# Fitting an antibody Fv to a TipAS domain

A tyrosine on the first helix marked this site on the TipAS antibiotic-recognition domain-containing protein of Pediococcus acidilactici, offering both a ring to pack against and a backbone for hydrogen bonds. All structures and binding effects here were computed, and none was tested experimentally.

Target: MEVANQHYLALSEAQLQKADALEKELGTLLREALTQNSDATTAAIFTAHQEWLKIMVGKQYSPAYHQNLAQMYQADERFQRHYDELAGQRGAGQLLSEVILTKLR

Starting Fv: VH: EVQLQESGPGLVKPSETLSLTCTVSGFSFRKSAISWVRQPPGKGLEWLGVMLLFFLQVYNSVFKSRLTISKDNSKNQVSLKLSSVTAADTAVYYCARFNRDQRSFSYWGQGTLVTVSS VL: DIVLTQSPDSLAVSLGERATINCRASESIDDGDISLLHWFQQKPGQPPKLLIYRASYRASGIPDRFSGSGSRTDFTLTISSLQAEDVAVYYCHQNHSLPMTFGGGTKVEIK

Structure prediction before any mutation:
């Protein structure tokens, strides 16, 4: 985690704008999945979060890193509240963590 | 205009927890990096840690066992908690915000003095 | 950890004369062509104020008499013609690597 922090501080405004766009897409996909999920929606959620995370942590990204983050999401109400607010619907944070952990089994 | 304001009790008893809040104004708070820096009276600047995202913090190893930094995006606030304080923790505490164009912590609050005394 | 060593610790300079402050990093603090070395001024009772960012760029509102130079490990802050309001402590600061670090400071006084 500590090495990824220098990467975050070095991000350009363009990279942050791309990350913001991915978060917005993720919120939309999570809301859709909470109403009516599909394999295509689940895959898109994983891809959007993976691409977002690769921007945010750069070289530190690995499937194991991603799994550990998703486990933290389940344990920490702040993460769940963040993604619930992003999607505009309760349960989005829990769904996101479940998608990631299922995909990376 | 970017503004930062530190707030919290100015007097803390030894062995207790020092608790401060930095309130930041600005549209990009969610992605902002906020550092806590302190300055004991008559001494230099000590970096305590940085809050990057609501779940991503880095601490100076000297303070890591006693230090917690947290972020509340809904309130535009970053908090500092330092447990088990001693007189050595008496200092002016600053928060500072990162500017990505300058790649520097360019914006500082006015600071708040915390005195650790019986 | 990257150690920043400032020299001198204190400096007395006559009004209108040149002040030179050095900062040496224990390892390179460049990220490609960008030097992540910054200079702050701190006047009594005030927070630090950014003077120079990325080794050589003046922050907004900073007078032309302040200039910075250097790269990798060796950096210099120059005040070309010291004014009374320049009495302060000057710190170099790096944020290339975590933990971020500060130099020990250089106190500048009127001779």
């Amino acid at each position: 985690m500590e090495v990824a922090n220098q990467h975050y501080l070095a991000l350009s405004e363009a990279q942050l704008q791309k990350a913001d766009a991915l978060e917005k897409e993720l919120g939309t996909l999570l809301r859709e999945a909470l109403t009516q999920n599909s394999d295509a929606t689940t895959a898109a959620i994983f891809t959007a979060h993976q691409e977002w995370l690769k921007i945010m942590v750069g070289k530190q990204y690995s499937p194991a890193y991603h799994q550990n983050l998703a486990q933290m999401y389940q344990a920490d109400e702040r993460f769940q509240r963040h993604y619930d607010e992003l999607a505009g619907q309760r349960g989005a944070g829990q769904l996101l963590s479940e998608v990631i952990l299922t995909k990376l089994r | 205009e970017v503004q930062l304001q530190e707030s919290g009790p100015g007097l803390v008893k030894p062995s207790e927890t020092l608790s401060l809040t930095c309130t930041v104004s600005g549209f990009s708070f969610r992605k902002s990096a906020i550092s806590w820096v302190r300055q004991p009276p008559g001494k230099g600047l000590e970096w305590l840690g940085v809050m990057l995202l609501f779940f991503l913090q880095v601490y100076n190893s000297v303070f890591k066992s006693r230090l917690t930094i947290s972020k509340d995006n809904s309130k535009n606030q970053v908090s500092l908690k330092l447990s088990s304080v001693t007189a050595a923790d008496t200092a002016v505490y600053y928060c500072a915000r990162f500017n990505r164009d300058q790649r520097s912590f360019s914006y500082w609050g006015q600071g708040t003095l915390v005195t650790v005394s019986s | 950890d990257i150690v920043l060593t400032q020299s001198p610790d204190s400096l007395a300079v006559s009004l209108g004369e040149r002040a030179t402050i050095n900062c040496r990093a224990s390892e390179s603090i460049d990220d490609g062509d960008i030097s992540l070395l910054h200079w702050f001024q701190q006047k009594p009772g005030q927070p630090p104020k950014l003077l120079i960012y990325r080794a050589s760029y003046r922050a907004s509102g900073i007078p032309d008499r302040f200039s910075g130079s250097g790269s990798r490990t060796d950096f210099t802050l120059t005040i070309s013609s010291l004014q009374a309001e320049d009495v302060a402590v000057y710190y170099c600061h790096q944020n290339h690597s975590l933990p971020m670090t500060f130099g020990g400071g250089t106190k500048v006084e009127i001779k």

Numbering is sequential along each chain. Binder residues carry VH or VL, and all others belong to the target.

That tyrosine, Y8, lay against VH L52 and VH L53. Elsewhere, VH R30 and VH K31 faced an acidic patch formed by D20 and E23, while VH F54 and VH F55 leaned on F79.

## Round 1: VH F98N

VH F98N scored far below the starting design. The phenylalanine had packed on L9, and with asparagine no reliable pose emerged. A small polar amide was probably poor cover for a leucine.

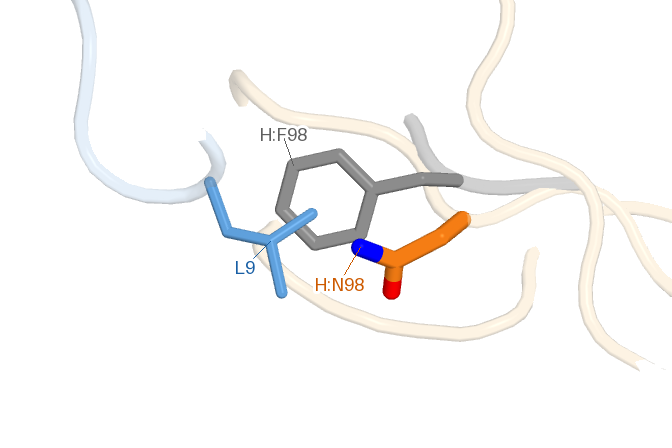
VH F98N laid onto the earlier pose, with the old side chain gray, the new one orange and target L9 blue. Each close-up shows one of several predicted models, with close polar atoms joined by dashes; the discussion ignores those that don't recur across predictions.

## Round 2: VH S32V, VH R100L

Computed binding went down with VH S32V and VH R100L, and the complex became uncertain. The serine had only grazed Y8, but the arginine had touched L16 and hydrogen-bonded to the backbone of Y8, L9 and L11. Leucine's side chain cannot make such bonds, a plausible cost.

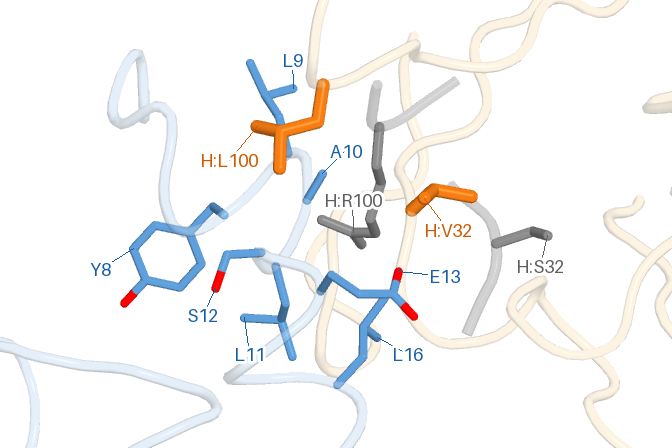
VH R100L and VH S32V near target Y8 through E13 and L16.

## Round 3: VH A33I, VH L56N

With VH A33I and VH L56N, computed binding went up, making this the running best. Alanine had scarcely reached L9, whereas isoleucine packed against Y8 and L9. At VH 56, asparagine replaced simple packing on N5 with a hydrogen bond, matching amide to amide. Either edit could have supplied the gain.

Nearby, VH L53 reached M56, VH F54 traded R78 and H82 for W52 and V57, and VH K31 lost its backbone hydrogen bond to Y8.

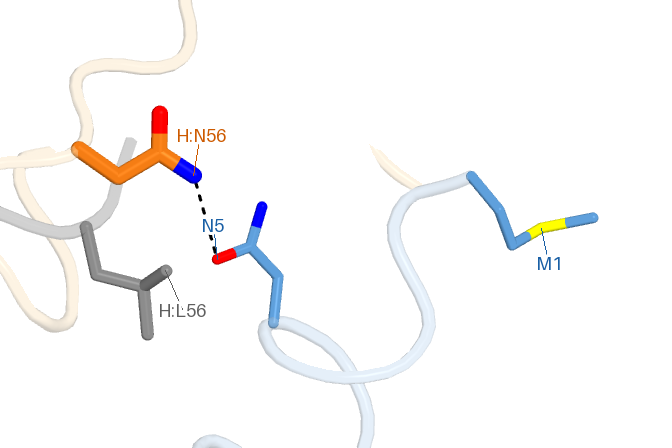
VH L56N beside target M1 and N5.

## Round 4: VH R30K, VH L52F, VL L98M

VH R30K, VH L52F and VL L98M together scored below the running best. Lysine lost the arginine's salt bridge to E23 and hydrogen bond to H82, and methionine gave up packing on N5. Phenylalanine added L9 to the contacts with N5 and Y8, but the losses apparently mattered more.

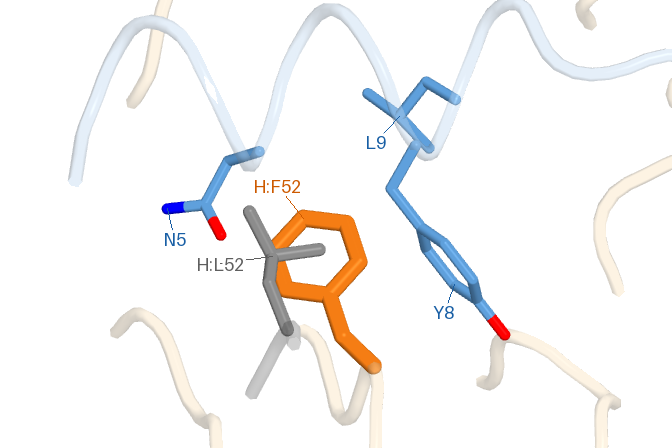
VH L52F beside target N5, Y8 and L9.

## Round 5: VH L53P, VH R103Y, VL L98E

Computed binding went far down with VH L53P, VH R103Y and VL L98E, leaving no trustworthy pose. VH L53 had covered Y8 and M56, VH R103 had met A10, and VL L98 had touched N5. Proline may have distorted its loop, though its effect was not isolated.

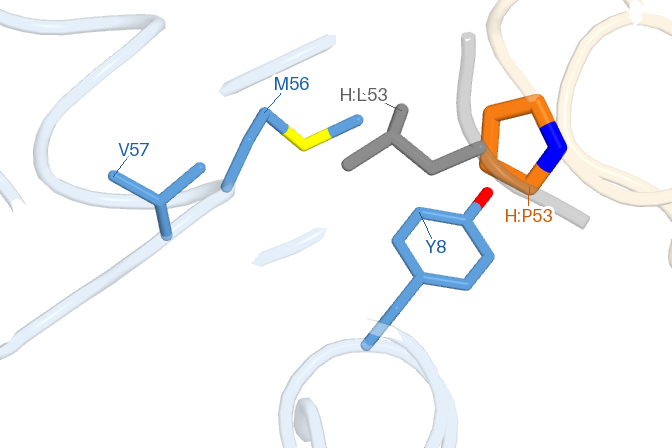
VH L53P near target Y8, M56 and V57.

## Round 6: VH L52F

Alone, VH L52F scored far below the running best. Leucine had fitted against N5 and Y8, while the variant could not be placed with confidence, suggesting that the ring was too bulky. Why round 4 suffered less was unclear.

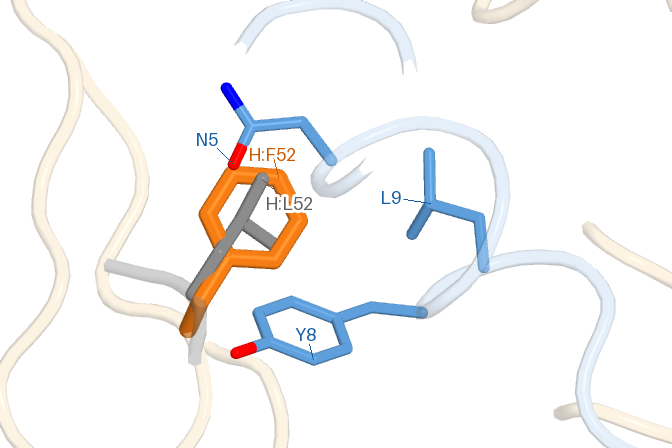
VH L52F with target N5, Y8 and L9.

## Round 7: VH R30S, VH F54V, VH R100M

VH R30S, VH F54V and VH R100M sent computed binding sharply down, with no dependable pose. Serine could not replace the salt bridge to E23, nor methionine the hydrogen bond to Y8's backbone. Valine was probably too small to span W52, V57, L69 and F79 as phenylalanine had.

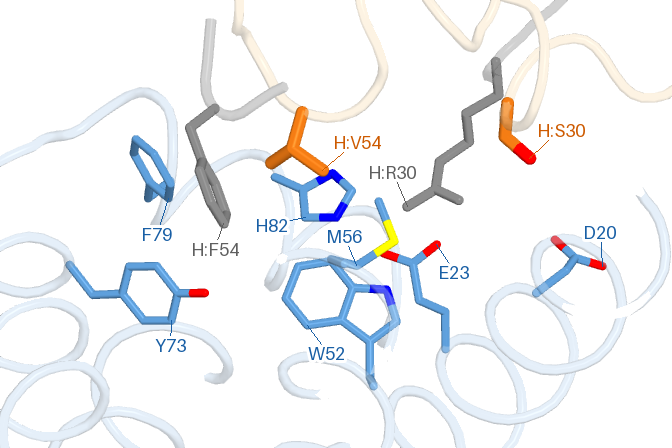
VH F54V and VH R30S near target E23, W52, F79 and H82.

## Round 8: VH L52Y, VH R103F

The pair VH L52Y and VH R103F scored far below the running best. The old side chains had rested on N5 and Y8 and on A10, respectively, and the new arrangement was unresolved. Another ring at VH 52 may again have caused crowding.

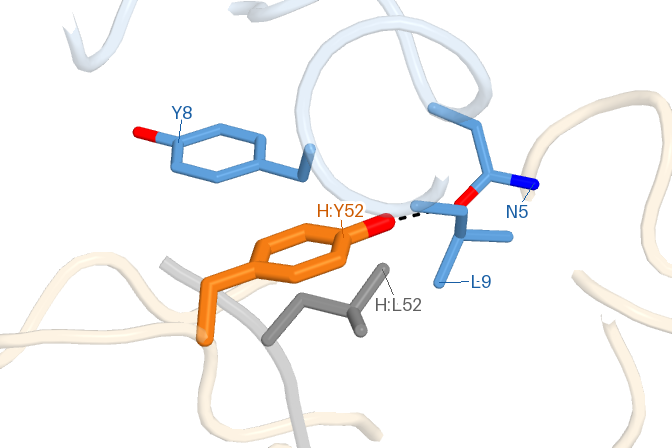
VH L52Y beside target N5, Y8 and L9.

## Round 9: VH L52E

VH L52E drove computed binding far down. Glutamate kept contact with N5 but left Y8, and VH N56 lost its hydrogen bond to N5, although VH R100 gained one to Y8. Burying a charge here was probably costly, so polarity seemed to matter as well as size.

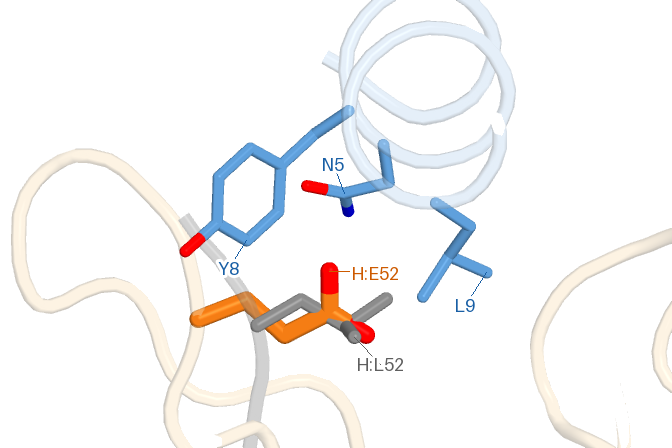
VH L52E beside target N5, Y8 and L9.

## Round 10: VH I33F, VL L98R

With VH I33F and VL L98R, computed binding went steeply down and no convincing complex was found. Phenylalanine may have overfilled isoleucine's space against Y8 and L9, or arginine may have been a poor substitute for leucine beside N5.

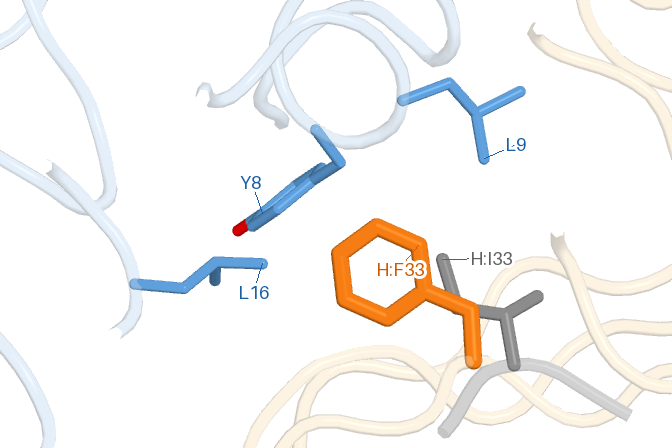
VH I33F near target Y8, L9 and L16.

## Round 11: VH R103I, VL S97H

VH R103I with VL S97H scored below the running best. Isoleucine lost the arginine's contact with A10, while histidine merely brushed E2 instead of Q6. VH K31 also lost its salt bridge to E23, which may have contributed.

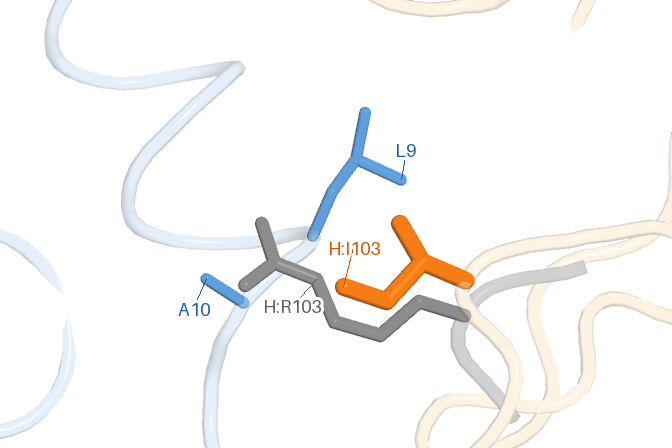
VH R103I near target L9 and A10.

## Round 12: VH K31Y

VH K31Y sent computed binding far up and joined the round 3 edits in the running best. Lysine had touched L16 and formed salt bridges with D20 and E23. Tyrosine packed against L16, A19, D20 and M56, and hydrogen-bonded to E23 and W52.

This acidic patch thus had a substantial nonpolar surface too. A ring tipped with a hydroxyl could serve both features, probably explaining its advantage over a complementary charge.

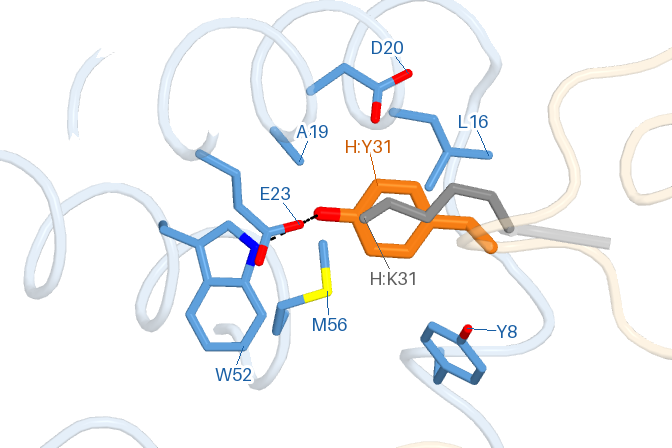
VH K31Y among target L16, A19, D20, E23, W52 and M56.

## Round 13: VH L52F, VL Y57N

Combining VH L52F with VL Y57N scored far below the new running best. VL 57 made no lasting contact in either form. The phenylalanine gained L9, but VH F54 came away from target L53, V57 and L69, suggesting that extra bulk disturbed the loop.

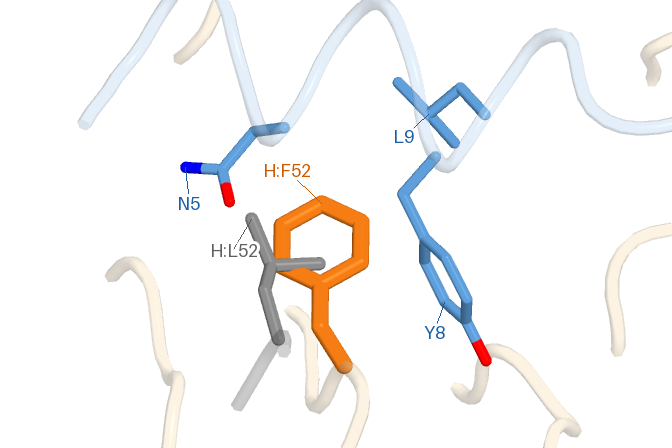
VH L52F near target N5, Y8 and L9.

## Round 14: VH F55D, VH F98Y, VH R100N

Computed binding stayed about level with VH F55D, VH F98Y and VH R100N, so they were not kept. Aspartate abandoned R78 and F79. Tyrosine retained the packing on L9 and bonded to its backbone, while asparagine hydrogen-bonded to the backbone of Y8 and L11.

The pose shifted, breaking the salt bridge from VH R30 to E23 and forming one from VH R97 to E13. Gains and losses apparently cancelled.

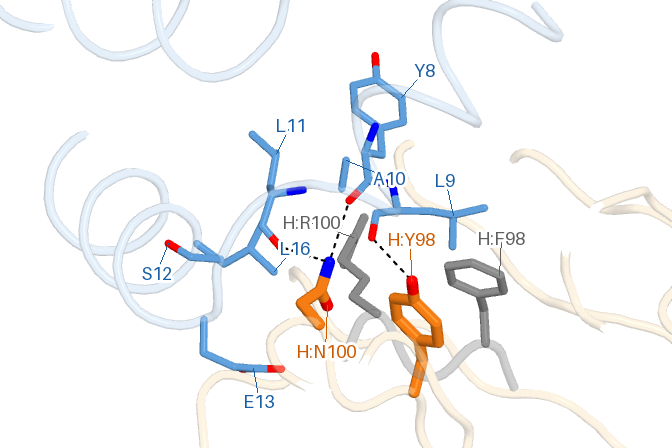
VH R100N and VH F98Y along target Y8 through E13 and L16.

## Round 15: VH L52F

Tried alone on the running best carrying VH Y31, VH L52F again took computed binding far down. As in round 13, the ring added L9 while VH F54 lost target L53, V57 and L69. A local contact seemed to come at a neighbor's expense.

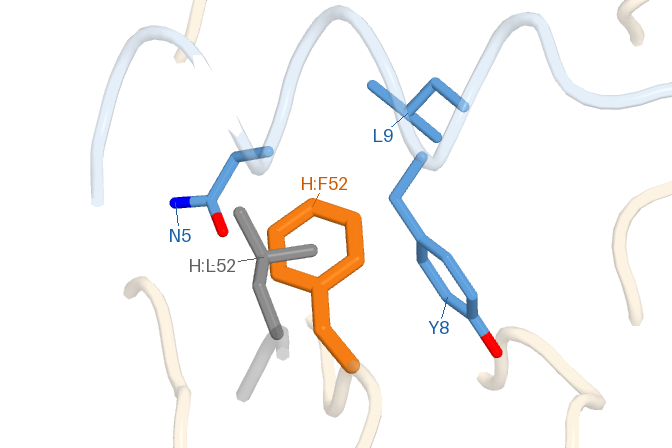
VH L52F alongside target N5, Y8 and L9.

## Round 16: VH Y31L, VH F55Y

VH Y31L plus VH F55Y scored far below the running best. Leucine only skimmed Y8, L16 and D20, without the hydrogen bonds to E23 and W52, suggesting that hydrophobicity alone was insufficient. Tyrosine at VH 55 bonded to R78's backbone but lost F79, another possible cost.

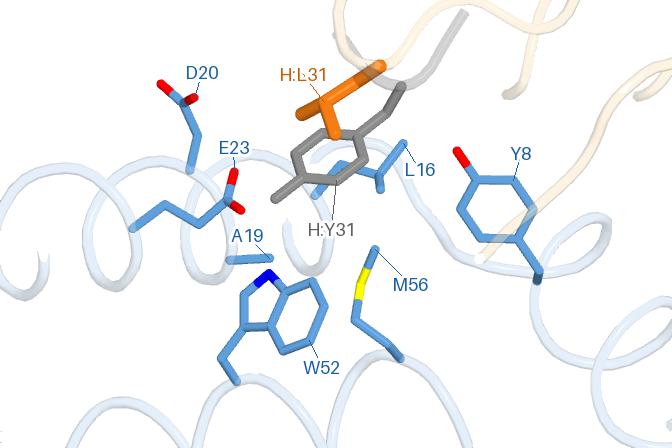
VH Y31L among target L16, D20, E23 and W52.

## Round 17: VH I33N, VH F55Y, VL S97K

Computed binding went a long way down with VH I33N, VH F55Y and VL S97K. Asparagine kept L9 but lost Y8, tyrosine left F79 and hardly met R78, and lysine remained peripheral. Thinner hydrophobic packing was a likely cause.

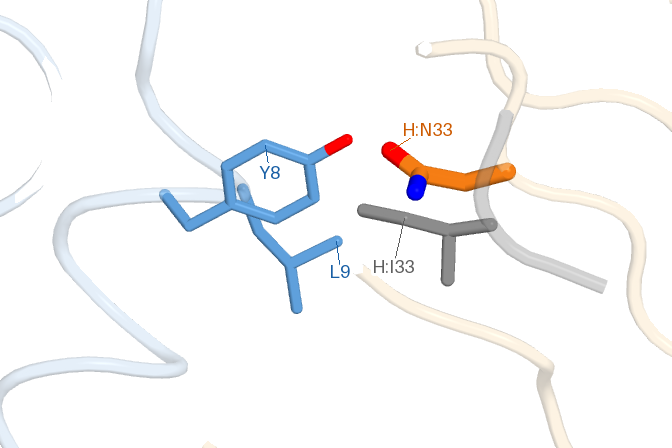
VH I33N beside target Y8 and L9.

## Round 18: VH F55W, VH Q57E, VH V58Y

VH F55W, VH Q57E and VH V58Y scored above the running best and were kept. Tryptophan extended the packing on R78 and F79 to Y73 and H82, and its backbone hydrogen-bonded to R78. Glutamate turned a glancing contact with R78 into a salt bridge. Tyrosine hydrogen-bonded to N5, which valine had scarcely reached.

Any of these could have helped, despite VH N56 losing its bond to N5 and VH L52 its contact with Y8.

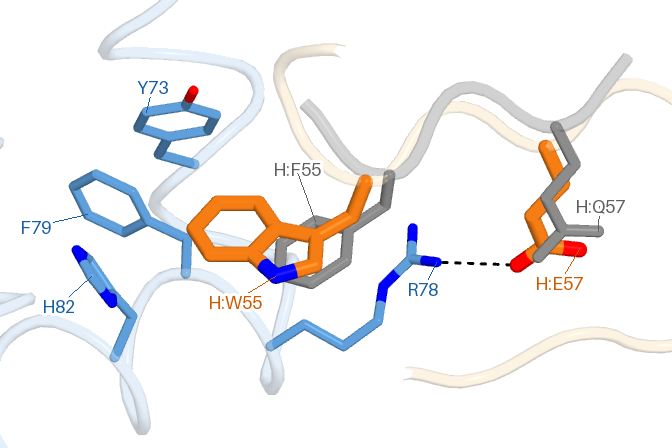
VH F55W and VH Q57E near target Y73, R78, F79 and H82.

## The resulting design

The round 18 design was best overall, with computed binding far above the start. It carried K31Y, A33I, F55W, L56N, Q57E and V58Y, all in VH.

Final Fv: VH: EVQLQESGPGLVKPSETLSLTCTVSGFSFRYSIISWVRQPPGKGLEWLGVMLLFWNEYYNSVFKSRLTISKDNSKNQVSLKLSSVTAADTAVYYCARFNRDQRSFSYWGQGTLVTVSS VL: DIVLTQSPDSLAVSLGERATINCRASESIDDGDISLLHWFQQKPGQPPKLLIYRASYRASGIPDRFSGSGSRTDFTLTISSLQAEDVAVYYCHQNHSLPMTFGGGTKVEIK

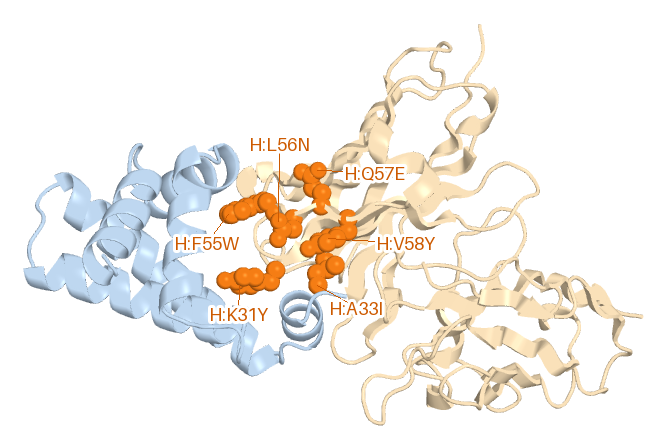
The final complex, target pale blue and binder pale orange, with side chains changed from the start as orange spheres.

## What this target wanted

The predictions favored hydrophobic packing bordered by polar partners. The clearest preference was tyrosine at VH 31, covering L16 and M56 while bonding to E23 and W52. Grouped edits supported isoleucine at VH 33 against Y8 and L9, tryptophan at VH 55 against Y73 and F79, an acid at VH 57 for R78, and a hydrogen-bonding partner for N5 at VH 56 or VH 58.

They also favored keeping VH R30 by the acidic patch, leucines at VH 52 and VH 53, VH F54 in the hydrophobic cluster around W52, an aromatic at VH 98 over L9, and a side chain at VH 100 able to bond to the target backbone.

The clearest things to avoid were a ring or an acid at VH 52 and a small polar residue at VH 98. New contacts were best judged together with what neighboring residues lost, especially VH F54.